# Design review: a minibinder against single-stranded DNA-binding protein

The binder covered an exposed β-strand edge and a neighbouring helix on single-stranded DNA-binding protein from Pseudomonadota. This surface offered free backbone hydrogen-bonding groups beside a hydrophobic patch bordered by charged residues.

Target sequence: MSSINRVELLGHTGADPEIRYTPDGTPVATLSIATDRYWKDKKTGEQHEDVEWTRVVLWGRLAEVAEKYLRKGSRCHIDGRLRTRKWQDKQTGQDRYATEVVGLSLILLDRRDAASEQPASASAVPPETGPDPDDDIPL

Starting binder, 70 residues: GYWYAFVFMDEEDDSYLTIAIYADDYEEAARRALEIAEDLGFDYYLLDAYRVEYEYNPFLFAYRLRRRRR

Folding the sequences together gives this model.
Amino acid sequence: MSSINRVELLGHTGADPEIRYTPDGTPVATLSIATDRYWKDKKTGEQHEDVEWTRVVLWGRLAEVAEKYLRKGSRCHIDGRLRTRKWQDKQTGQDRYATEVVGLSLILLDRRDAASEQPASASAVPPETGPDPDDDIPL
Amino acid sequence: GYWYAFVFMDEEDDSYLTIAIYADDYEEAARRALEIAEDLGFDYYLLDAYRVEYEYNPFLFAYRLRRRRR
Repeated sequence: MSSINRVELLGHTGADPEIRYTPDGTPVATLSIATDRYWKDKKTGEQHEDVEWTRVVLWGRLAEVAEKYLRKGSRCHIDGRLRTRKWQDKQTGQDRYATEVVGLSLILLDRRDAASEQPASASAVPPETGPDPDDDIPL
Repeated sequence: GYWYAFVFMDEEDDSYLTIAIYADDYEEAARRALEIAEDLGFDYYLLDAYRVEYEYNPFLFAYRLRRRRR
């Protein structure tokens, strides 16, 4: 039987895309996408915000598009799939894991006068990217 | 104005790029979308083009840019 592994993200980039190339010359772009969730505290009425940061990897043509058209703060839509990679921390020897989205579809927005498109806040700082990633390109 | 979506496909990657344009009419939106695709080197297939007609949502992405079934 088939399975389903799909992720849909609509949010804002936290930094300019990072671009790398595979040995055979295929471009690979890495994005960090912020998605927001809002709720109210039932007791106080205070509004709260939760921001989830998702690492997205684009390959080939989509990586080229990201390099050319996405910047810190860009609004974008991604369809993709989850992939988890594993490596060992050079300093501690501990296993480290990163779950990322491999992007399969990208939507660009032409932002002529779309100010209402970005409500209260994409100004959140991206989390520190922590670990030493492997030099290997994700599969 | 309206949002218009232009869906392009890269045959080699099985990947999709949608260029969404906010414009007063389809012809303006199409011209701008094709200019962006040309600048990106997208001279392959325009598979679909449509106006976004979802329920009043001015954030066209709250319910996605979905291709209308025709």

All structures and binding changes described here were computed, not measured.

In the starting model, the binder's second strand paired with the target's backbone from Leu104 to Asp110, while its first helix lay against target Val65, Lys68 and Tyr69. Each design was compared with the parent sequence, meaning the best binder up to that point. All mutations were in the binder.

## 1. p.Thr18Ile and p.Tyr22Phe

The first design combined p.Thr18Ile and p.Tyr22Phe, and the predicted call was no real change in binding. Binder Ile18 kept threonine's backbone hydrogen bonds to target Leu106 and Leu108 and its contact with Ile107. Binder Tyr22 had only grazed target Asp110, whereas Phe22 bonded to its backbone and rested against Arg111. Meanwhile, binder Leu17 lost contact with target Leu106. Neither mutation was kept.

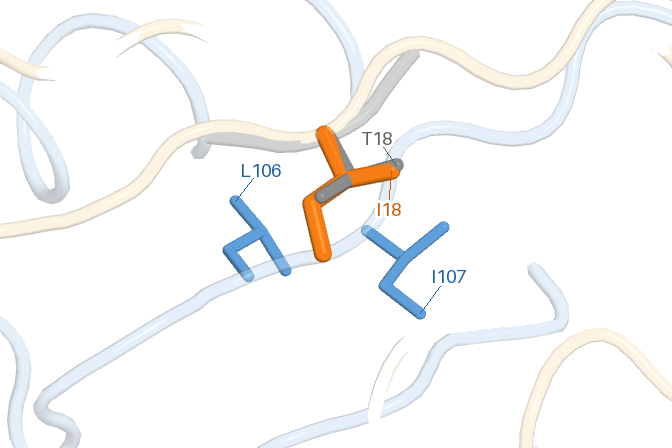
The p.Thr18Ile site beside target Leu106 and Ile107, with the old side chain in gray, the new one in orange and target residues in blue. Here and below, any dashes link polar atoms that lie close in one sampled model; some don't hold up in repeat predictions, and the text doesn't count them.

## 2. p.Arg64Lys and p.Leu65Phe

Here is what p.Arg64Lys and p.Leu65Phe did: they left predicted affinity about the same. Neither position, both in the binder's second helix, made steady contact with the target before or after, which probably explains the indifference. The parent sequence stood.

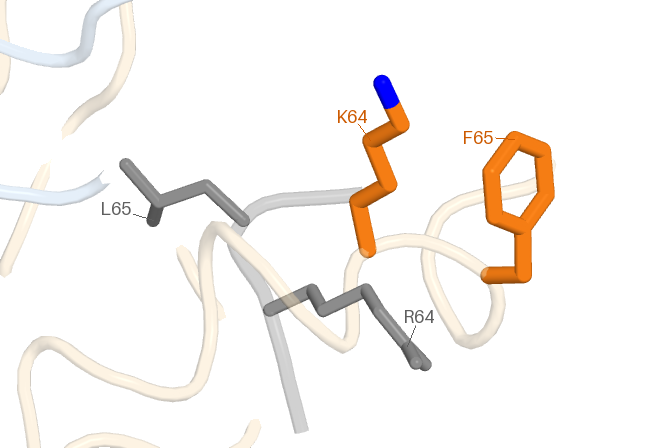
The p.Arg64Lys and p.Leu65Phe sites, with the old binder laid onto the new pose and no target residue near enough to draw.

## 3. p.Phe61Arg and p.Leu65Val

Next to the parent sequence, the variant with p.Phe61Arg and p.Leu65Val was predicted to bind about equally well. Binder position 61 left target Ile107 for Trp39, bringing its new positive charge near target Arg37. In the shifted pose, binder Val65 and Tyr54 reached target His77, but binder Tyr16 lost its strand pairing. Gains and losses may have cancelled, and the design was set aside.

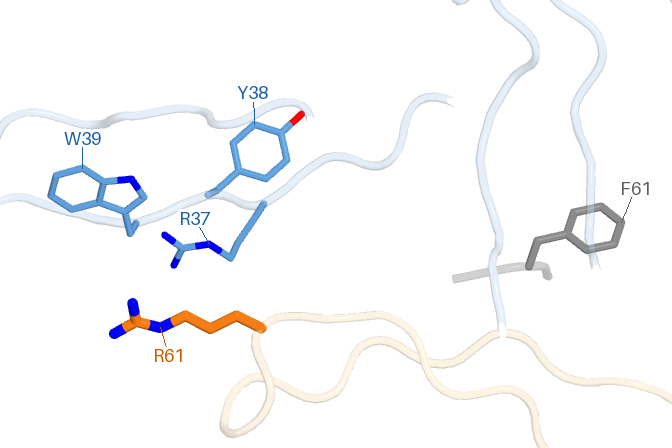
The p.Phe61Arg site with target Arg37, Tyr38 and Trp39, the old binder laid onto the new pose.

## 4. p.Phe42Tyr and p.Leu65Gly

For p.Phe42Tyr with p.Leu65Gly, the prediction was essentially unchanged binding. In the loop after the binder's first helix, Tyr42 lay against target Arg61 as phenylalanine had, so the added hydroxyl appeared to offer little. Binder position 65 still had no steady partner. Neither mutation was retained.

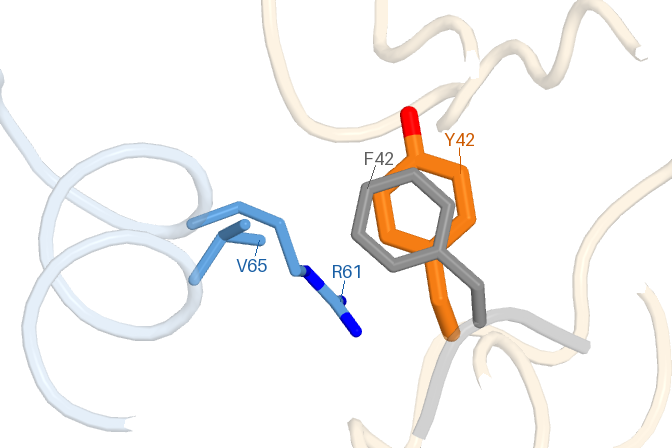
The p.Phe42Tyr site beside target Arg61 and Val65.

## 5. p.Leu17Lys and p.Ile36Gly

Together, p.Leu17Lys and p.Ile36Gly lowered predicted affinity and were dropped. Binder Leu17 had nestled among target Val65, Leu106 and Leu108, while Ile36 on the first helix had met target Tyr69 and Asp110. The variant could not be placed reliably. A charge in a hydrophobic patch could be costly, as could a glycine that removes packing and weakens a helix, but the effects were not separated.

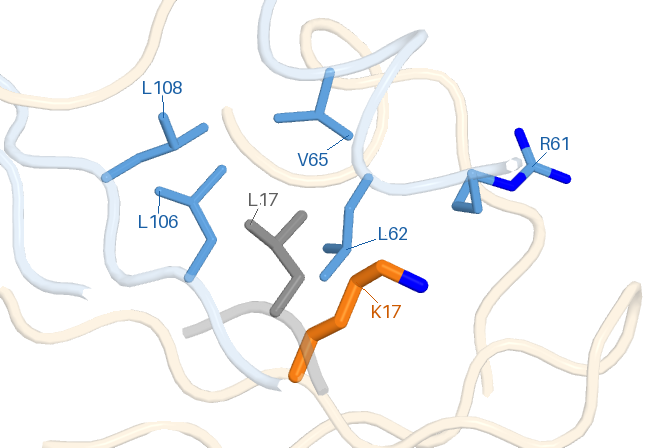
The p.Leu17Lys site among target Leu62, Val65, Leu106 and Leu108, the variant laid onto the earlier pose.

## 6. p.Thr18Phe and p.Phe59Tyr

Compared with the parent sequence, the design carrying p.Thr18Phe and p.Phe59Tyr was predicted to bind worse, and it was discarded. Binder Thr18 had sat in the paired strand against target Ile107, while binder Phe59 had no lasting target contact. A bulky ring at position 18 may have crowded the pairing, although the pose was uncertain and either mutation could have been responsible.

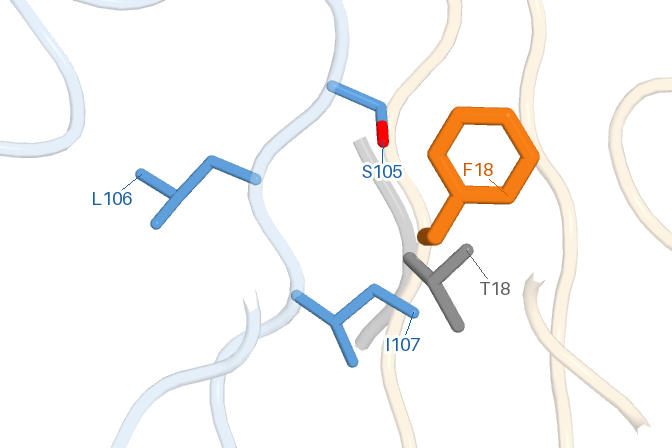
The p.Thr18Phe site with target Ser105, Leu106 and Ile107.

## 7. p.Phe42Met and p.Arg64Lys

This design paired p.Phe42Met with p.Arg64Lys, and the computed verdict was little change in binding. Binder Met42 gave up the ring's contact with target Arg61, and binder Lys64 found no steady partner. Binder Asp13 also lost its hydrogen bond to target Arg61, while binder Trp3 gained contact with target Asp110. The ring seemed dispensable, but the parent sequence stayed.

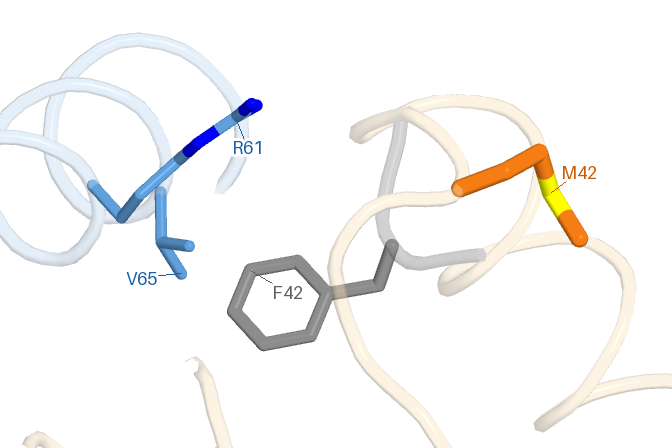
The p.Phe42Met site near target Arg61 and Val65.

## 8. p.Thr18Ile

On its own, p.Thr18Ile kept predicted affinity about level and was not adopted. The backbone bonds to target Leu106 and Leu108 persisted, as did the contact with Ile107. Threonine and isoleucine are both β-branched and suit strands, so shape may have mattered more here than the hydroxyl.

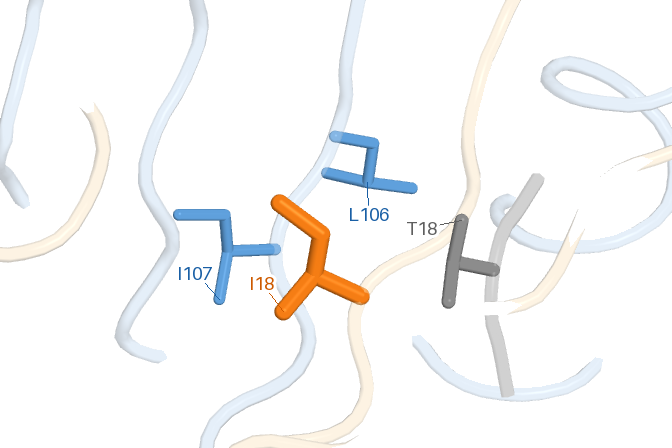
The p.Thr18Ile site alongside target Leu106 and Ile107.

## 9. p.Phe61Lys

Beside the parent sequence, the p.Phe61Lys variant bound about equally well in the model. Binder position 61 lost its contact with target Ile107, and the pose shifted, bringing binder Tyr54 onto target Leu10 and binder Leu65 onto target His77. This end of the binder seemed able to settle in alternative ways. The mutation was not kept.

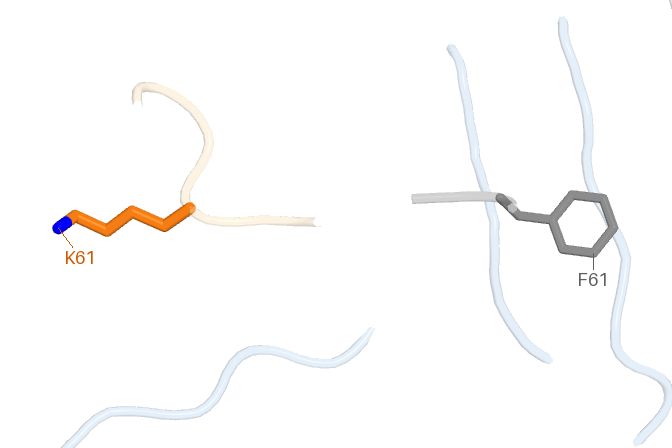
The p.Phe61Lys site, with the old binder laid onto the new pose and no target residue within drawing range.

## 10. p.Thr18Val and p.Arg32Glu

For p.Thr18Val with p.Arg32Glu, the predicted call was reduced binding, and both were dropped. Arg32, on the binder's first helix, had formed a salt bridge with target Asp110 despite lying near target Arg112. The variant had no dependable pose. Since valine resembles the isoleucine tolerated at position 18, the charge reversal near target Asp110 was the likelier cause, though it was not tested alone.

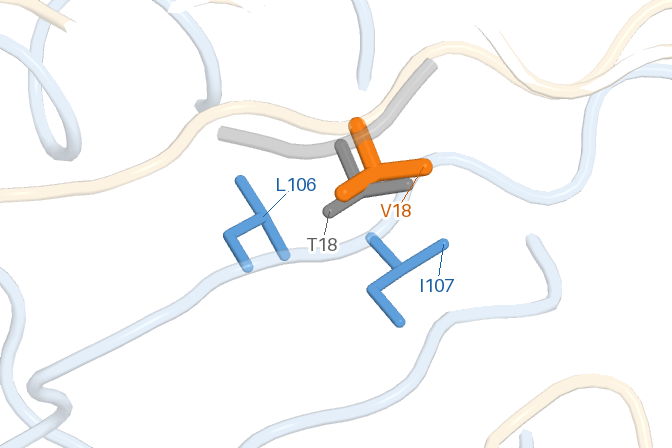
The p.Thr18Val site with target Leu106 and Ile107.

## 11. p.Phe42Gln and p.Phe61Leu

Introducing p.Phe42Gln and p.Phe61Leu left modelled affinity roughly where it was. Binder Gln42 lost hold of target Arg61, and binder position 61 traded target Ile107 for Leu109. Elsewhere, binder Arg66 reached target His77, while binder Leu40 slipped off target Lys68. Neither ring appeared essential, and the parent sequence remained.

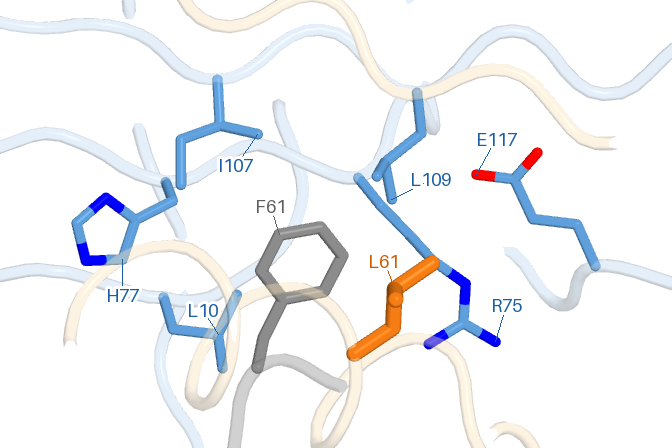
The p.Phe61Leu site with target residues including His77, Ile107 and Leu109.

## 12. p.Asp10Glu and p.Leu40Lys

Against the parent sequence, the variant with p.Asp10Glu and p.Leu40Lys was expected to bind worse and was rejected. Binder Asp10 had made a salt bridge with target Arg61, and binder Leu40 had fitted against target Val65, Lys68 and Tyr69. No trustworthy pose emerged. Glutamate preserved the charge at position 10, so suspicion fell mainly on replacing a hydrophobic contact with a positive charge beside target Lys68.

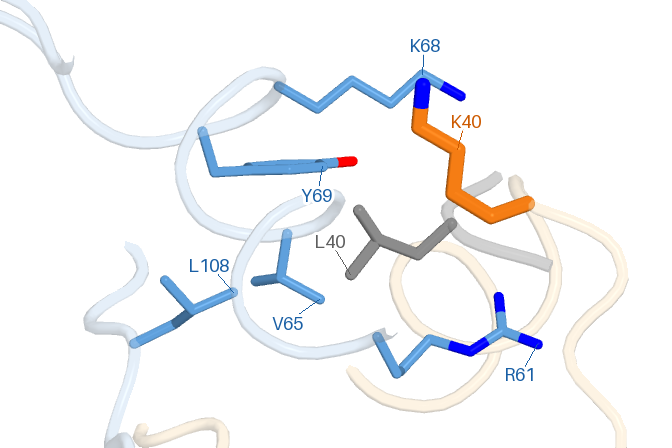
The p.Leu40Lys site with target Arg61, Val65, Lys68 and Tyr69, the variant laid onto the earlier pose.

## 13. p.Tyr16Asp and p.Glu28Trp

With p.Tyr16Asp and p.Glu28Trp, the prediction was similar binding, and neither was retained. Binder Asp16 preserved the pairing with target Leu104 and Leu106, plausibly because those bonds used the backbone, and hydrogen-bonded to Ser105. Binder Trp28 reached from the first helix to target Arg112. However, the pose shifted and binder Asp13 lost its bond to target Arg61.

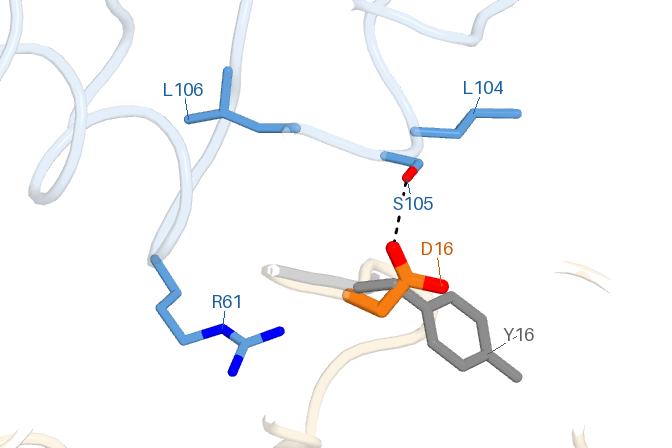
The p.Tyr16Asp site with target Arg61, Leu104, Ser105 and Leu106.

## 14. p.Asp10Leu and p.Ser15Thr

Here is what p.Asp10Leu and p.Ser15Thr did: they raised predicted affinity. On the binder's first strand, Leu10 surrendered the salt bridge to target Arg61 but still lay against it and also reached Leu62. On the second strand, Thr15 added target Leu104 to serine's contact with Leu62. Binder Glu12 took over the salt bridge.

The pair probably covered the target's leucines better while leaving its arginine a charged partner, though neither mutation could be credited alone. This design became the parent sequence.

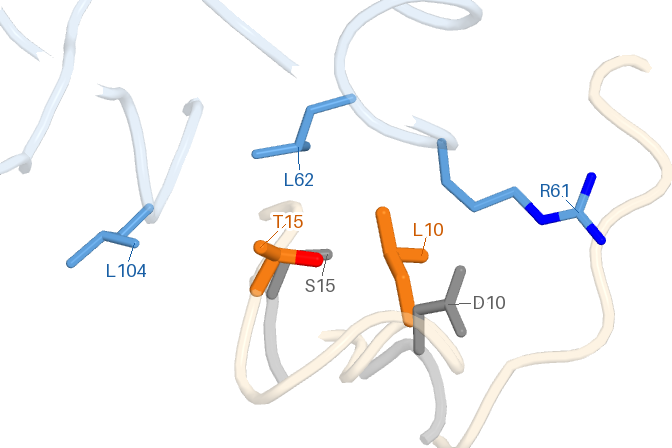
The p.Ser15Thr and p.Asp10Leu sites with target Arg61, Leu62 and Leu104.

## 15. p.Leu17Met and p.Tyr22Asn

Next to the new parent sequence, the variant with p.Leu17Met and p.Tyr22Asn was predicted to bind worse. Binder Met17 retained target Val65 and Leu108 but lost Leu106. In this parent, binder Tyr22 had paired with target Asp110 and leaned on Arg111, whereas Asn22 held neither. Binder Thr15 and Tyr16 also lost packing, suggesting a loosening along the strand. Both mutations were dropped.

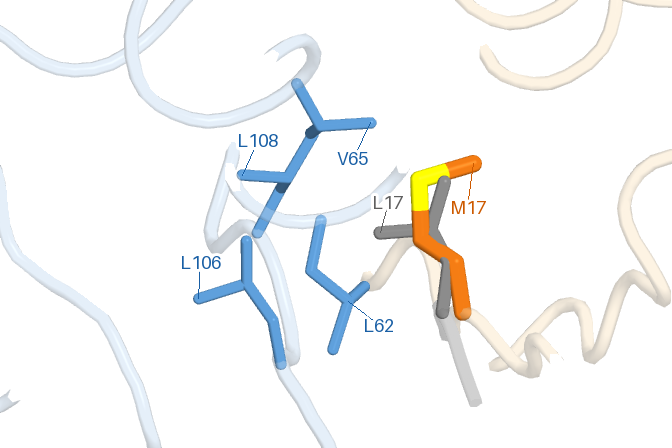
The p.Leu17Met site among target Leu62, Val65, Leu106 and Leu108.

## 16. p.Phe42Leu and p.Pro58Val

For p.Phe42Leu with p.Pro58Val, the predicted call was enhanced binding, and both were carried forward. Their own contacts did not explain it. Binder Phe42 had touched target Arg61, Glu64 and Val65, yet Leu42 only brushed Arg61, and binder Val58 merely skimmed target Ile107 and Leu109.

Elsewhere, binder Glu55 gained a salt bridge with target Arg75 and contact with Leu109, and binder Arg32 bonded to the backbone of target Asp110. Removing proline may have let the second helix settle differently, but that mutation was not isolated.

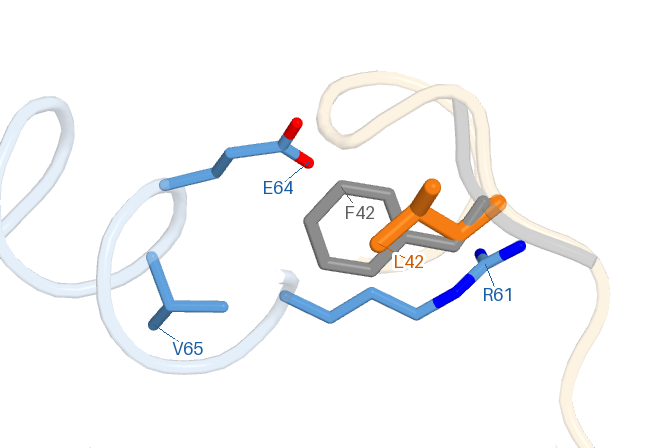
The p.Phe42Leu site with target Arg61, Glu64 and Val65.

## 17. p.Ala23Thr

The single mutation p.Ala23Thr raised computed affinity and joined the parent sequence. Near the end of the binder's second strand, Ala23 had lacked a steady partner, whereas Thr23 rested against target Arg112. Binder Tyr22 gained backbone pairing with that arginine, and binder Val58 settled onto target Ile107, although some contacts with target Leu109 and Asp110 were lost. Threonine's preference for strands plausibly helped extend the pairing.

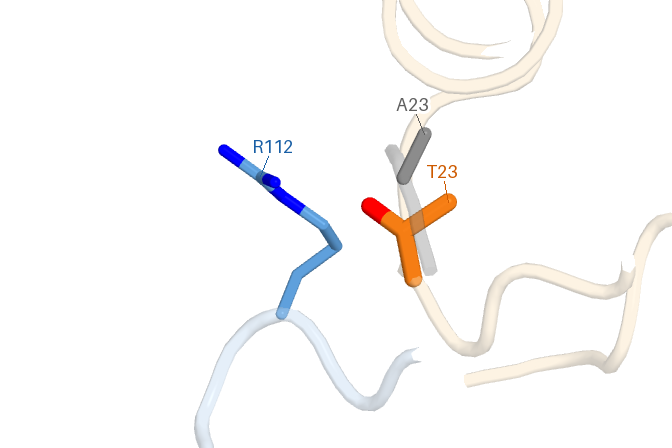
The p.Ala23Thr site beside target Arg112.

## 18. p.Glu28Lys and p.Tyr63Phe

Relative to the parent sequence, the design with p.Glu28Lys and p.Tyr63Phe was predicted to bind worse and was not kept. Binder Glu28 had lightly touched target Arg112, while Lys28 made no steady contact. Binder position 63 moved from target Arg6 to Glu8, and binder Tyr22 lost both its packing against target Arg111 and its pairing with Arg112. Added positive charge near those arginines may have frayed the strand's end, though the lost hydroxyl could also have contributed.

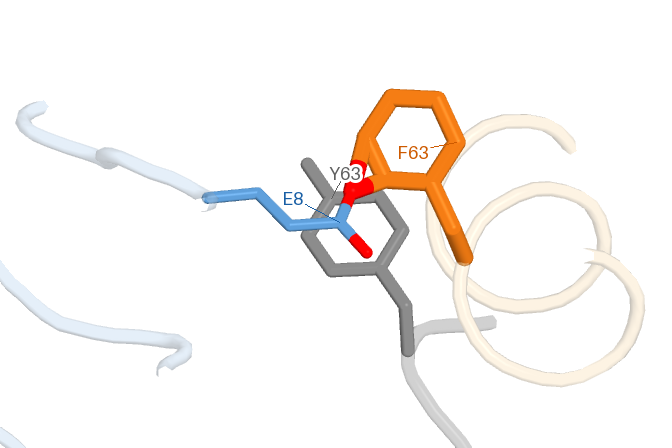
The p.Tyr63Phe site with target Glu8, the old binder laid onto the new pose.

## What the predictions favored

Design 17 was the best overall, with far better predicted binding than the start and a confidently modelled interface. It carried p.Asp10Leu, p.Ser15Thr, p.Ala23Thr, p.Phe42Leu and p.Pro58Val.

Final sequence: GYWYAFVFMLEEDDTYLTIAIYTDDYEEAARRALEIAEDLGLDYYLLDAYRVEYEYNVFLFAYRLRRRRR

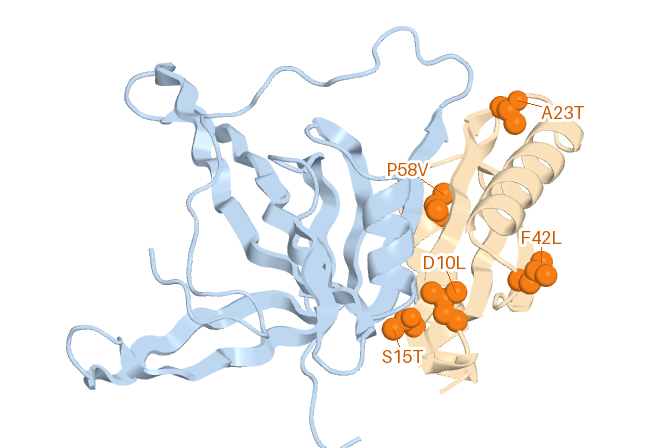
The whole final complex, with the target in pale blue, the binder in pale orange and side chains that differ from the start as orange spheres.

The predictions favored a long paired strand, with the backbones of binder Tyr16, Thr18, Ala20 and Tyr22 following the target from Leu104 to Arg112. Threonine suited binder position 23, and either threonine or isoleucine suited position 18. Alongside, binder Leu10, Thr15, Leu17, Ile36 and Leu40 supplied largely aliphatic cover for target Leu62, Val65, Tyr69, Leu104, Leu106 and Leu108.

Around that core, the models paired opposite charges: binder Arg32, Asp39, Glu55 and Arg66 with target Asp110, Lys68, Arg75 and Asp79, respectively. Binder positions 42, 61 and 65 accepted varied side chains.

Every predicted loss came from paired mutations, so the cautions remain inferences. The predictions favored avoiding lysine at binder positions 17 and 40, glycine at 36, a bulky ring at 18, charge reversals at 28 and 32, and methionine at 17 combined with a small polar residue at 22.